A leucine on one of the target's helices is the landmark of this site, a greasy side chain on which two helices of the binder converge. The target is a response regulatory domain-containing protein from the Bacteria candidate phyla, possibly just one domain of it, and the binder is a 91-residue minibinder. Every structure and outcome here is a prediction, with no measured affinity behind it.

Target sequence: MKHILLVDDEPELLQMLSSHFADRYTIDTATSSAAAVARFIQRRPDVVFLDVNMPGTSGVHVLKLFQEADPRVPVIMVTANSEIRIADECLKSGAFGWVPKPPRLVYMDHMAAMAMDQRRK

Starting binder sequence: DKKALLRMLLAAAKQAVEVYEDNGGKLSSEVFEVYKEMLAVVAKELAKEIKDSDDDELYELAKKIGSGNFDDADEWIDVVKKLIEALEKNQ

A model of the two together, with the target as the first chain:
Amino acid sequence: MKHILLVDDEPELLQMLSSHFADRYTIDTATSSAAAVARFIQRRPDVVFLDVNMPGTSGVHVLKLFQEADPRVPVIMVTANSEIRIADECLKSGAFGWVPKPPRLVYMDHMAAMAMDQRRK
Amino acid sequence: DKKALLRMLLAAAKQAVEVYEDNGGKLSSEVFEVYKEMLAVVAKELAKEIKDSDDDELYELAKKIGSGNFDDADEWIDVVKKLIEALEKNQ
């Protein structure tokens, strides 16, 4: 089973997304940047969904750390719609793509599948 | 993997110093706590990987950062800068 890391400071959103993906993927969750880094080191994910806005640090900074550790792991940024400039910065920083909040589950499925296919290439 | 930990810790340490300097030589307590925790996570894992190495300075700095026992952001940043120097010697 492929492994997804979900990073967002909203536990209710993580619970919903985890329940959505759980029949197809193994799931780790993190509600902070430090927990996300710990999970990434402990078990390298096949795909990361990473919230841009977290207390105390930007998701863009965490993206760069994951890229330093393993650039083969695709990272999909999760952003508010009003943050289109941040989404552009994310793509330029090496993110695989981005998903606007509130995330539509069908689009999350599509992005996960695309990211996993790219990893194999 | 030791190389991945070295690169990740160096990148996180440099980010912390950049944020500190860009903010007029200070960190808010929220930013300080987040970076302190992030560096501690990576530094603890690095310390396990280099415990038997000849690089005693890097090991001691990784242990110190890994402990998270810092109350003052200015003191922490001084140690982080020393960590950056030690990490760059390992490139």

That leucine is the target's L65. Binder helix 1 runs along its helix, from H61 to A69. Binder helix 2 follows the target's P55–T57 loop and a neighboring helix bearing A34, V37 and I41. Each candidate makes one substitution in the baseline, the best design so far, and is compared with it.

## Candidate 1: V42N

Binder V42, on helix 2, only grazes the target's V37 and I41. With asparagine there, the design ranks far worse and has no reliable predicted pose. A polar amide is probably costly beside hydrophobic residues whose side chains offer no hydrogen bonds.

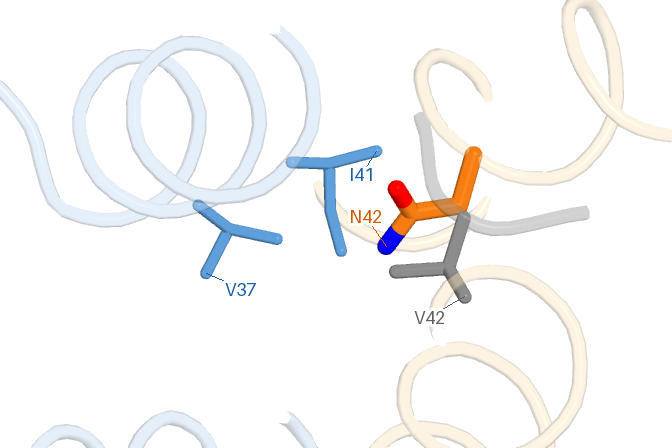
V42N beside target V37 and I41, with the old side chain gray, the new one orange and target residues blue. The close-ups each come from a single predicted structure, whose polar contacts are dashed; only those that persist from model to model count as bonds in the text.

## Candidate 2: Q15H

On helix 1, binder Q15 hydrogen-bonds to the backbone of target H61 and rests against H61 and L65. Histidine ranks far worse, leaving the binder's placement uncertain. Its rigid ring may fit poorly where a flexible chain lay.

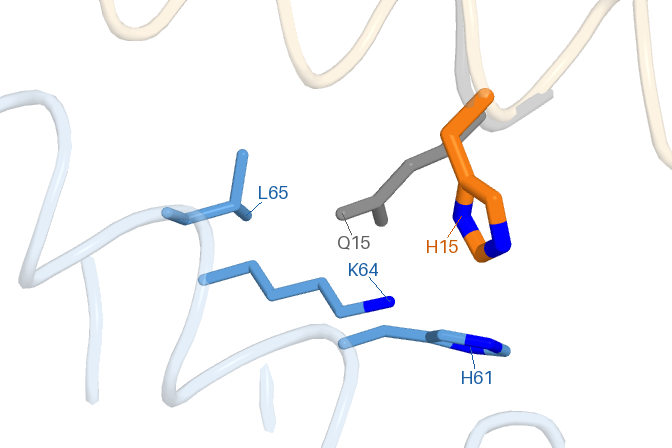
Q15H with target H61, K64 and L65.

## Candidate 3: V19W

One turn further along, binder V19 brushes the target's H61. The tryptophan candidate ranks far worse. No dependable complex emerges, so we can only infer that the bulky indole lacks room.

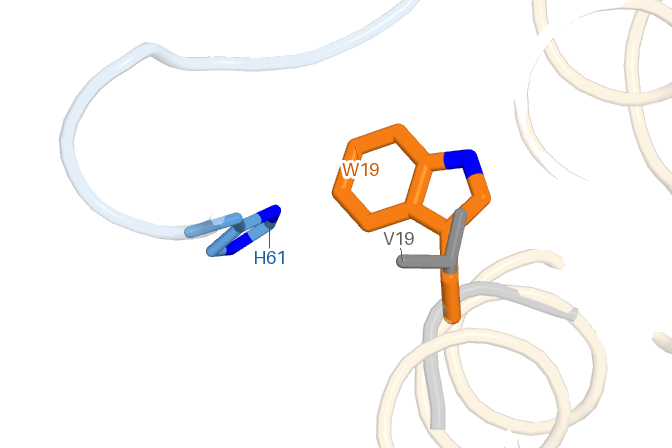
V19W near target H61, with the variant laid onto the baseline's pose.

## Candidate 4: A4G

Binder A4, early in helix 1, sits against the target's A69. Glycine ranks better, and A4G enters the baseline. G4 hardly reaches A69, but binder R7 now lies against target E68. Glycine usually destabilizes a helix, though here losing a methyl group may let the helix settle more favorably on the target.

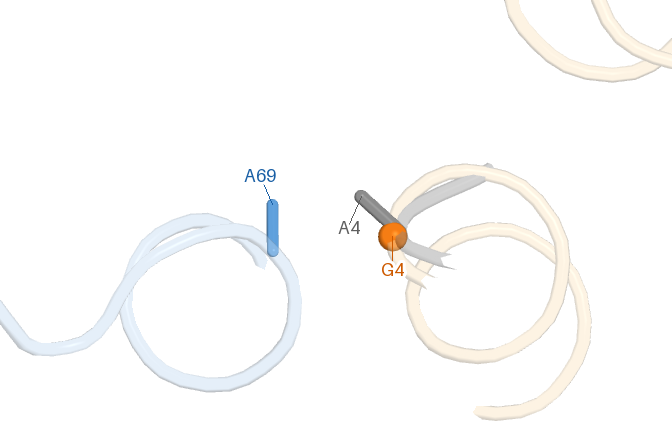
A4G beside target A69.

## Candidate 5: V42A

In the updated baseline, binder V42 leans on the target's I41. Shortening it to alanine makes the design rank far better, and V42A is carried forward.

A42 scarcely meets I41, while binder M8 gains contact with target F66. A small, helix-friendly residue may allow M8 to seat more deeply. Taken with the asparagine result, this suggests that the position suits something both small and nonpolar.

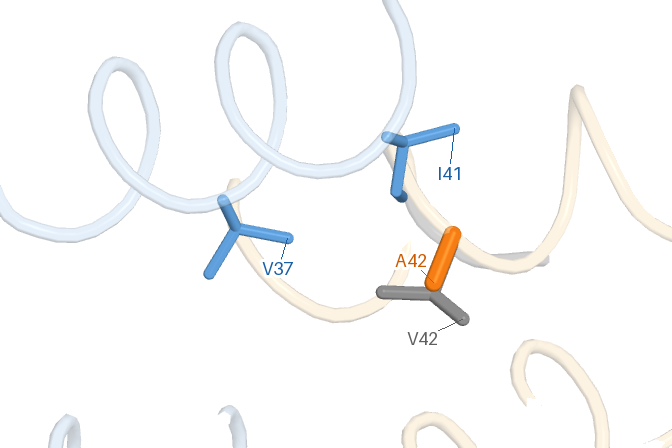
V42A with target V37 and I41.

## Candidate 6: L5Y

Binder L5 meets the target's I41 from helix 1. Tyrosine in its place ranks far worse. Y5 still touches I41, and binder M8 adds target V37, so the contacts do not explain the drop. The broad ring may simply fit less comfortably than leucine.

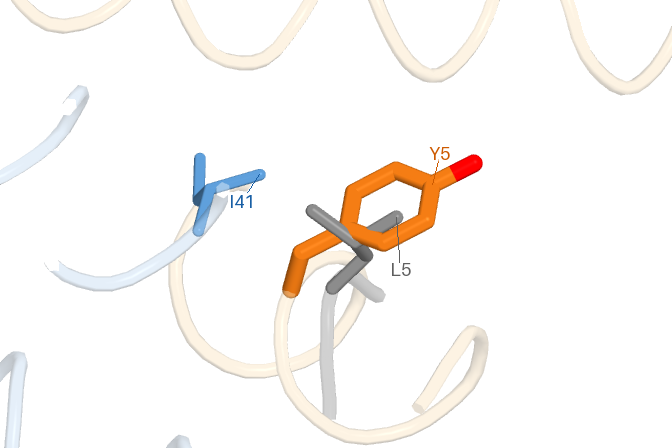
L5Y beside target I41.

## Candidate 7: M38Q

From the middle of helix 2, binder M38 covers the target's S33, A34 and V37. The design ranks far worse with glutamine, and its docking becomes uncertain. The two side chains have similar lengths, which points to polarity as the problem on this largely nonpolar patch.

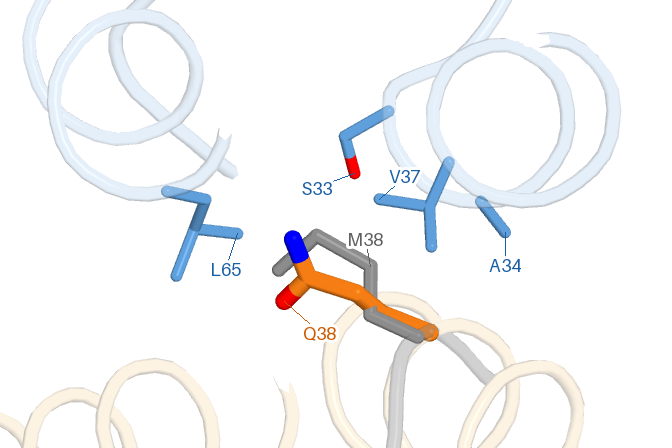
M38Q among target S33, A34, V37 and L65.

## Candidate 8: A11Q

Binder A11, on helix 1, lies against the target's E68. This candidate ranks far worse, with no trustworthy binding geometry. Alanine's contact implies that the helices run close here, probably too close to accommodate a long polar chain.

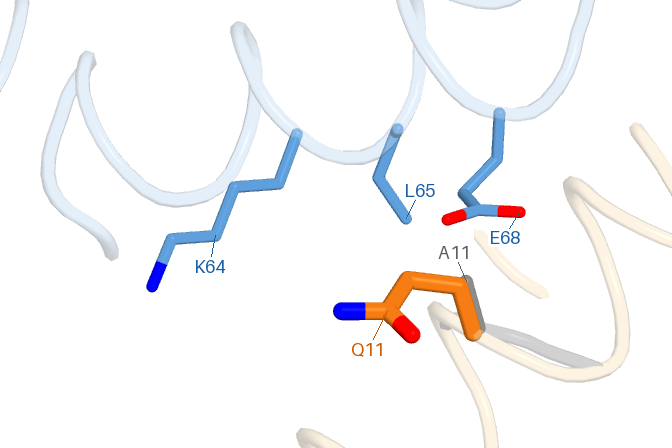
A11Q with target K64, L65 and E68.

## Candidate 9: V34T

Binder V34 rests on G56 and T57 in the target's loop. Threonine ranks better, so V34T joins the baseline.

T34 keeps the same partners, and binder Y35 regains a hydrogen bond to target T57 that the starting design had. Threonine preserves valine's branched shape while exchanging a methyl for a hydroxyl, which plausibly suits a loop with exposed polar groups.

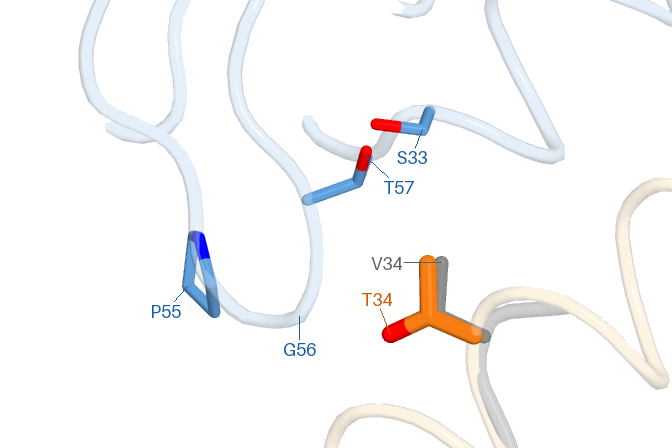
V34T with target S33, P55, G56 and T57.

## Candidate 10: A11F

Phenylalanine now replaces binder A11, the small residue touching target E68. The result ranks worse.

F11 spreads over the target's K64, L65 and E68, but binder M8 loses target F66, binder Q15 loses target L65, and binder M38 loses target V37. The ring seems to prop the interface open. As with glutamine, extra bulk is the likely trouble, although a nonpolar ring appears less disruptive.

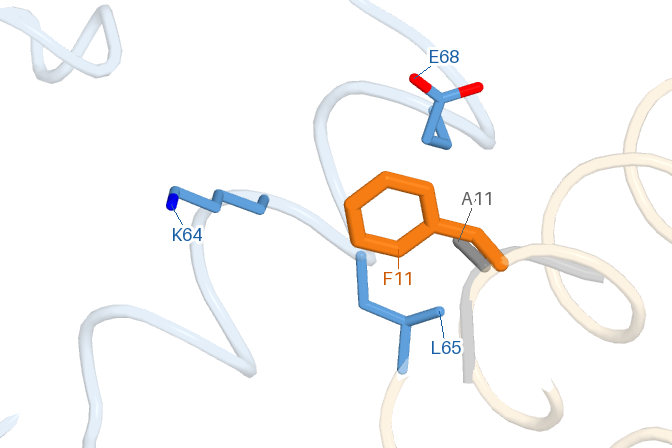
A11F with target K64, L65 and E68.

## Candidate 11: M8Y

Binder M8 reaches into a hydrophobic pocket formed by the target's F40, I41, L65, F66 and A69. With tyrosine, the candidate ranks far worse.

Y8 touches target V37, L65 and A69 but misses F40, I41 and F66. Binder M38 picks up target L65, while binder R7 and E45 stop resting on target E68 and I41, respectively. A rigid ring with a polar tip apparently cannot follow the pocket as methionine does.

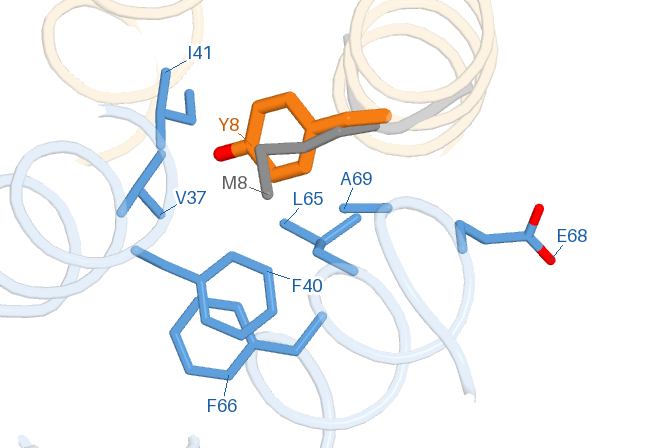
M8Y among target V37, F40, I41, L65, F66, E68 and A69.

## Candidate 12: Q15L

Binder Q15 still contacts target H61 and L65 and hydrogen-bonds to the H61 backbone. Leucine ranks about level with the baseline, which keeps Q15.

L15 lies against target H61 and K64 without that hydrogen bond, and binder M8 adds target V37. The bond therefore looks replaceable, suggesting that histidine's difficulty lies more in its shape.

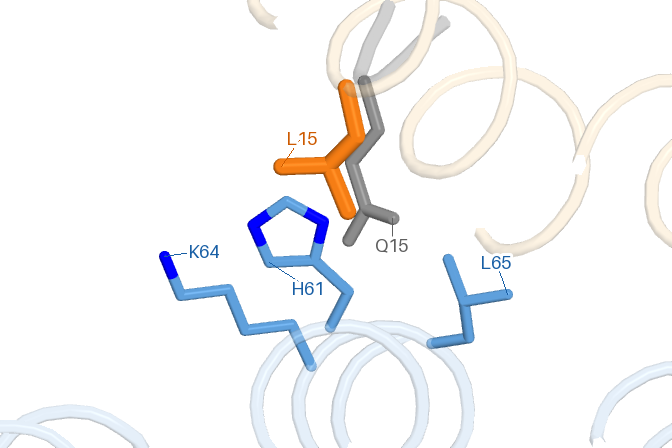
Q15L with target H61, K64 and L65.

## Candidate 13: Y35R

On helix 2, binder Y35 hydrogen-bonds to the target's T57 and H61 and leans on T57. Arginine leaves the ranking essentially unchanged and is not adopted.

R35 retains both hydrogen-bond partners and rests on H61 instead, while binder M38 trades target V37 for T57. Either long side chain with a polar tip seems able to bridge loop and helix.

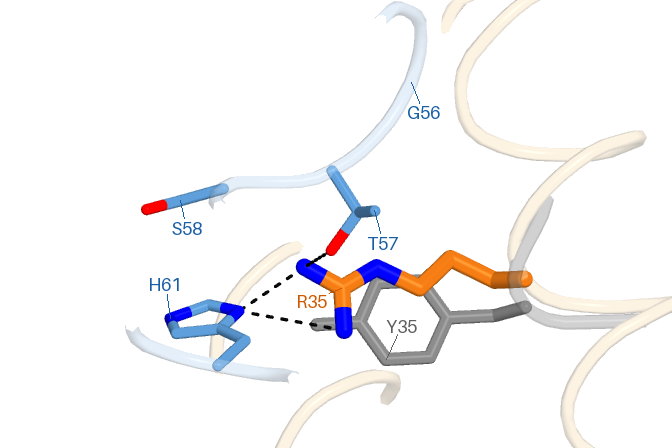
Y35R with target G56, T57, S58 and H61.

## Candidate 14: E45Y

Binder E45, late in helix 2, touches the target's I41. The tyrosine candidate ranks much the same, so E45 stays. Y45 keeps I41 and adds contact with target Q42, including a hydrogen bond. At this edge of the site, competition from water may make such a bond worth little.

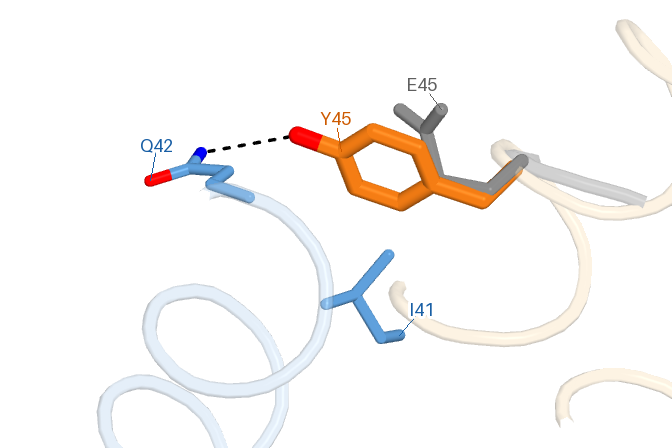
E45Y beside target I41 and Q42.

## Candidate 15: A12T

Binder A12 faces the target's L65 from helix 1. Threonine ranks worse here.

T12 still meets L65, and binder M8 gains target V37, but binder R7 no longer rests on target E68, nor binder V31 on target G56. A branched, polar side chain against leucine probably nudges the binder out of position.

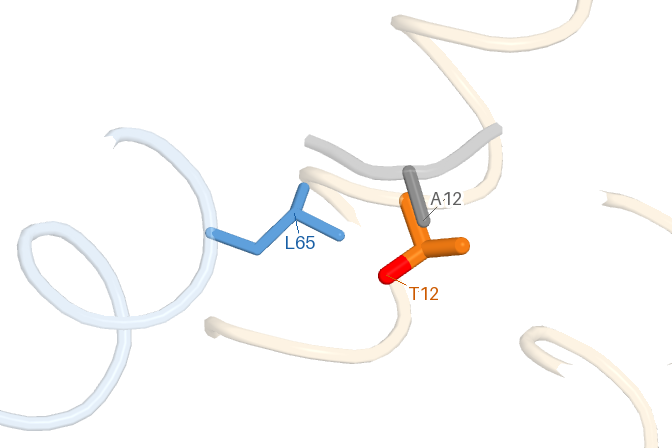
A12T beside target L65.

## Candidate 16: E30D

Binder E30, early in helix 2, lies over the target's P55 and G56. Aspartate makes no real difference to the ranking, and the baseline stands. The shorter D30 only skims G56, while binder M38 gains target L65. This outer loop contact seems to contribute little, or its loss is offset.

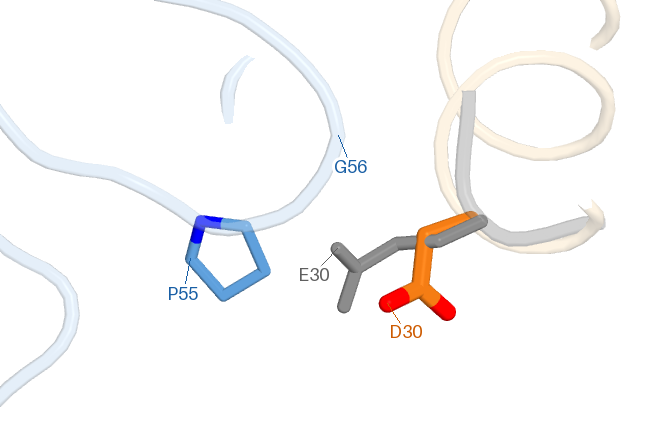
E30D with target P55 and G56.

## Candidate 17: E37M

On helix 2, binder E37 contacts the target's A34. Methionine ranks about even and is not kept. M37 makes only glancing contact with A34, so its hydrophobic chain probably finds little surface to bury.

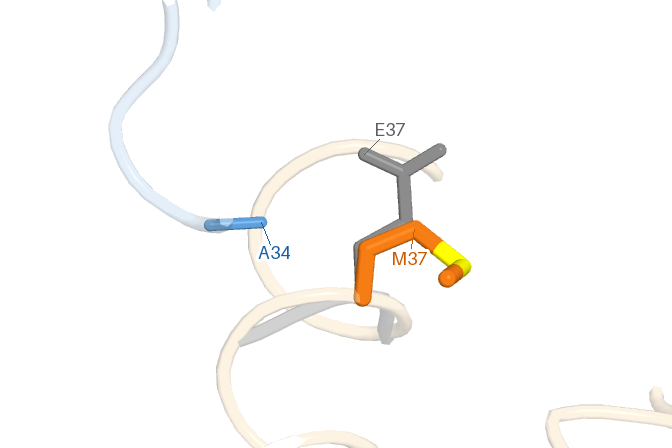
E37M beside target A34.

## Candidate 18: M8K

Lysine replaces binder M8, which occupies the pocket of target F40, I41, L65, F66 and A69. The design ranks far worse, and no convincing pose is predicted. Lysine has methionine's flexibility but would bring a charge into greasy surroundings. Together with tyrosine, it suggests that the pocket needs both a pliable shape and a nonpolar tip.

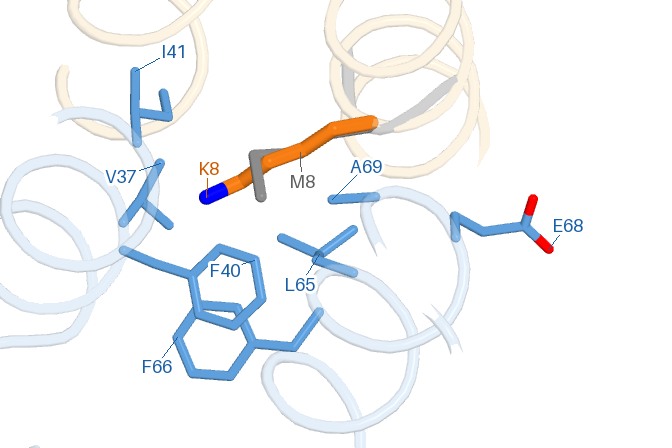
M8K laid onto the baseline's pose, among target V37, F40, I41, L65, F66, E68 and A69.

## What the predictions favor

The best design is candidate 9, which carries A4G, V42A and V34T. It ranks far better than the starting design, and its interface is predicted with confidence.

Final binder sequence: DKKGLLRMLLAAAKQAVEVYEDNGGKLSSEVFETYKEMLAVAAKELAKEIKDSDDDELYELAKKIGSGNFDDADEWIDVVKKLIEALEKNQ

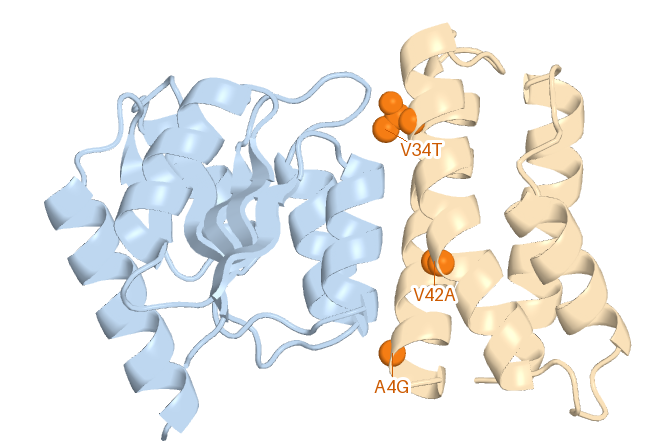
The final complex, with the target pale blue, the binder pale orange and side chains that differ from the start as orange spheres.

The predictions favor a close-fitting hydrophobic center. Binder M8 fills the pocket around target L65 and F66, binder M38 covers target A34 and V37, and binder L5 meets target I41. Flexible or aliphatic nonpolar side chains suit these positions. Around them, small residues do best: glycine at binder position 4 and alanine at 11, 12 and 42.

Polar groups are favored toward the target's loop and H61, with threonine at binder position 34 and a long hydrogen-bonding residue, tyrosine or arginine, at 35. Binder position 15 accepts glutamine or leucine, while 30, 37 and 45 tolerate the substitutions tried without gaining from them.

The changes to avoid are large rings at binder positions 5, 8, 11 and 19, histidine at 15, and polar or charged side chains at 8, 11, 12, 38 and 42. On this target, the predictions reward leaving room for the central methionine to seat over adding contacts around it.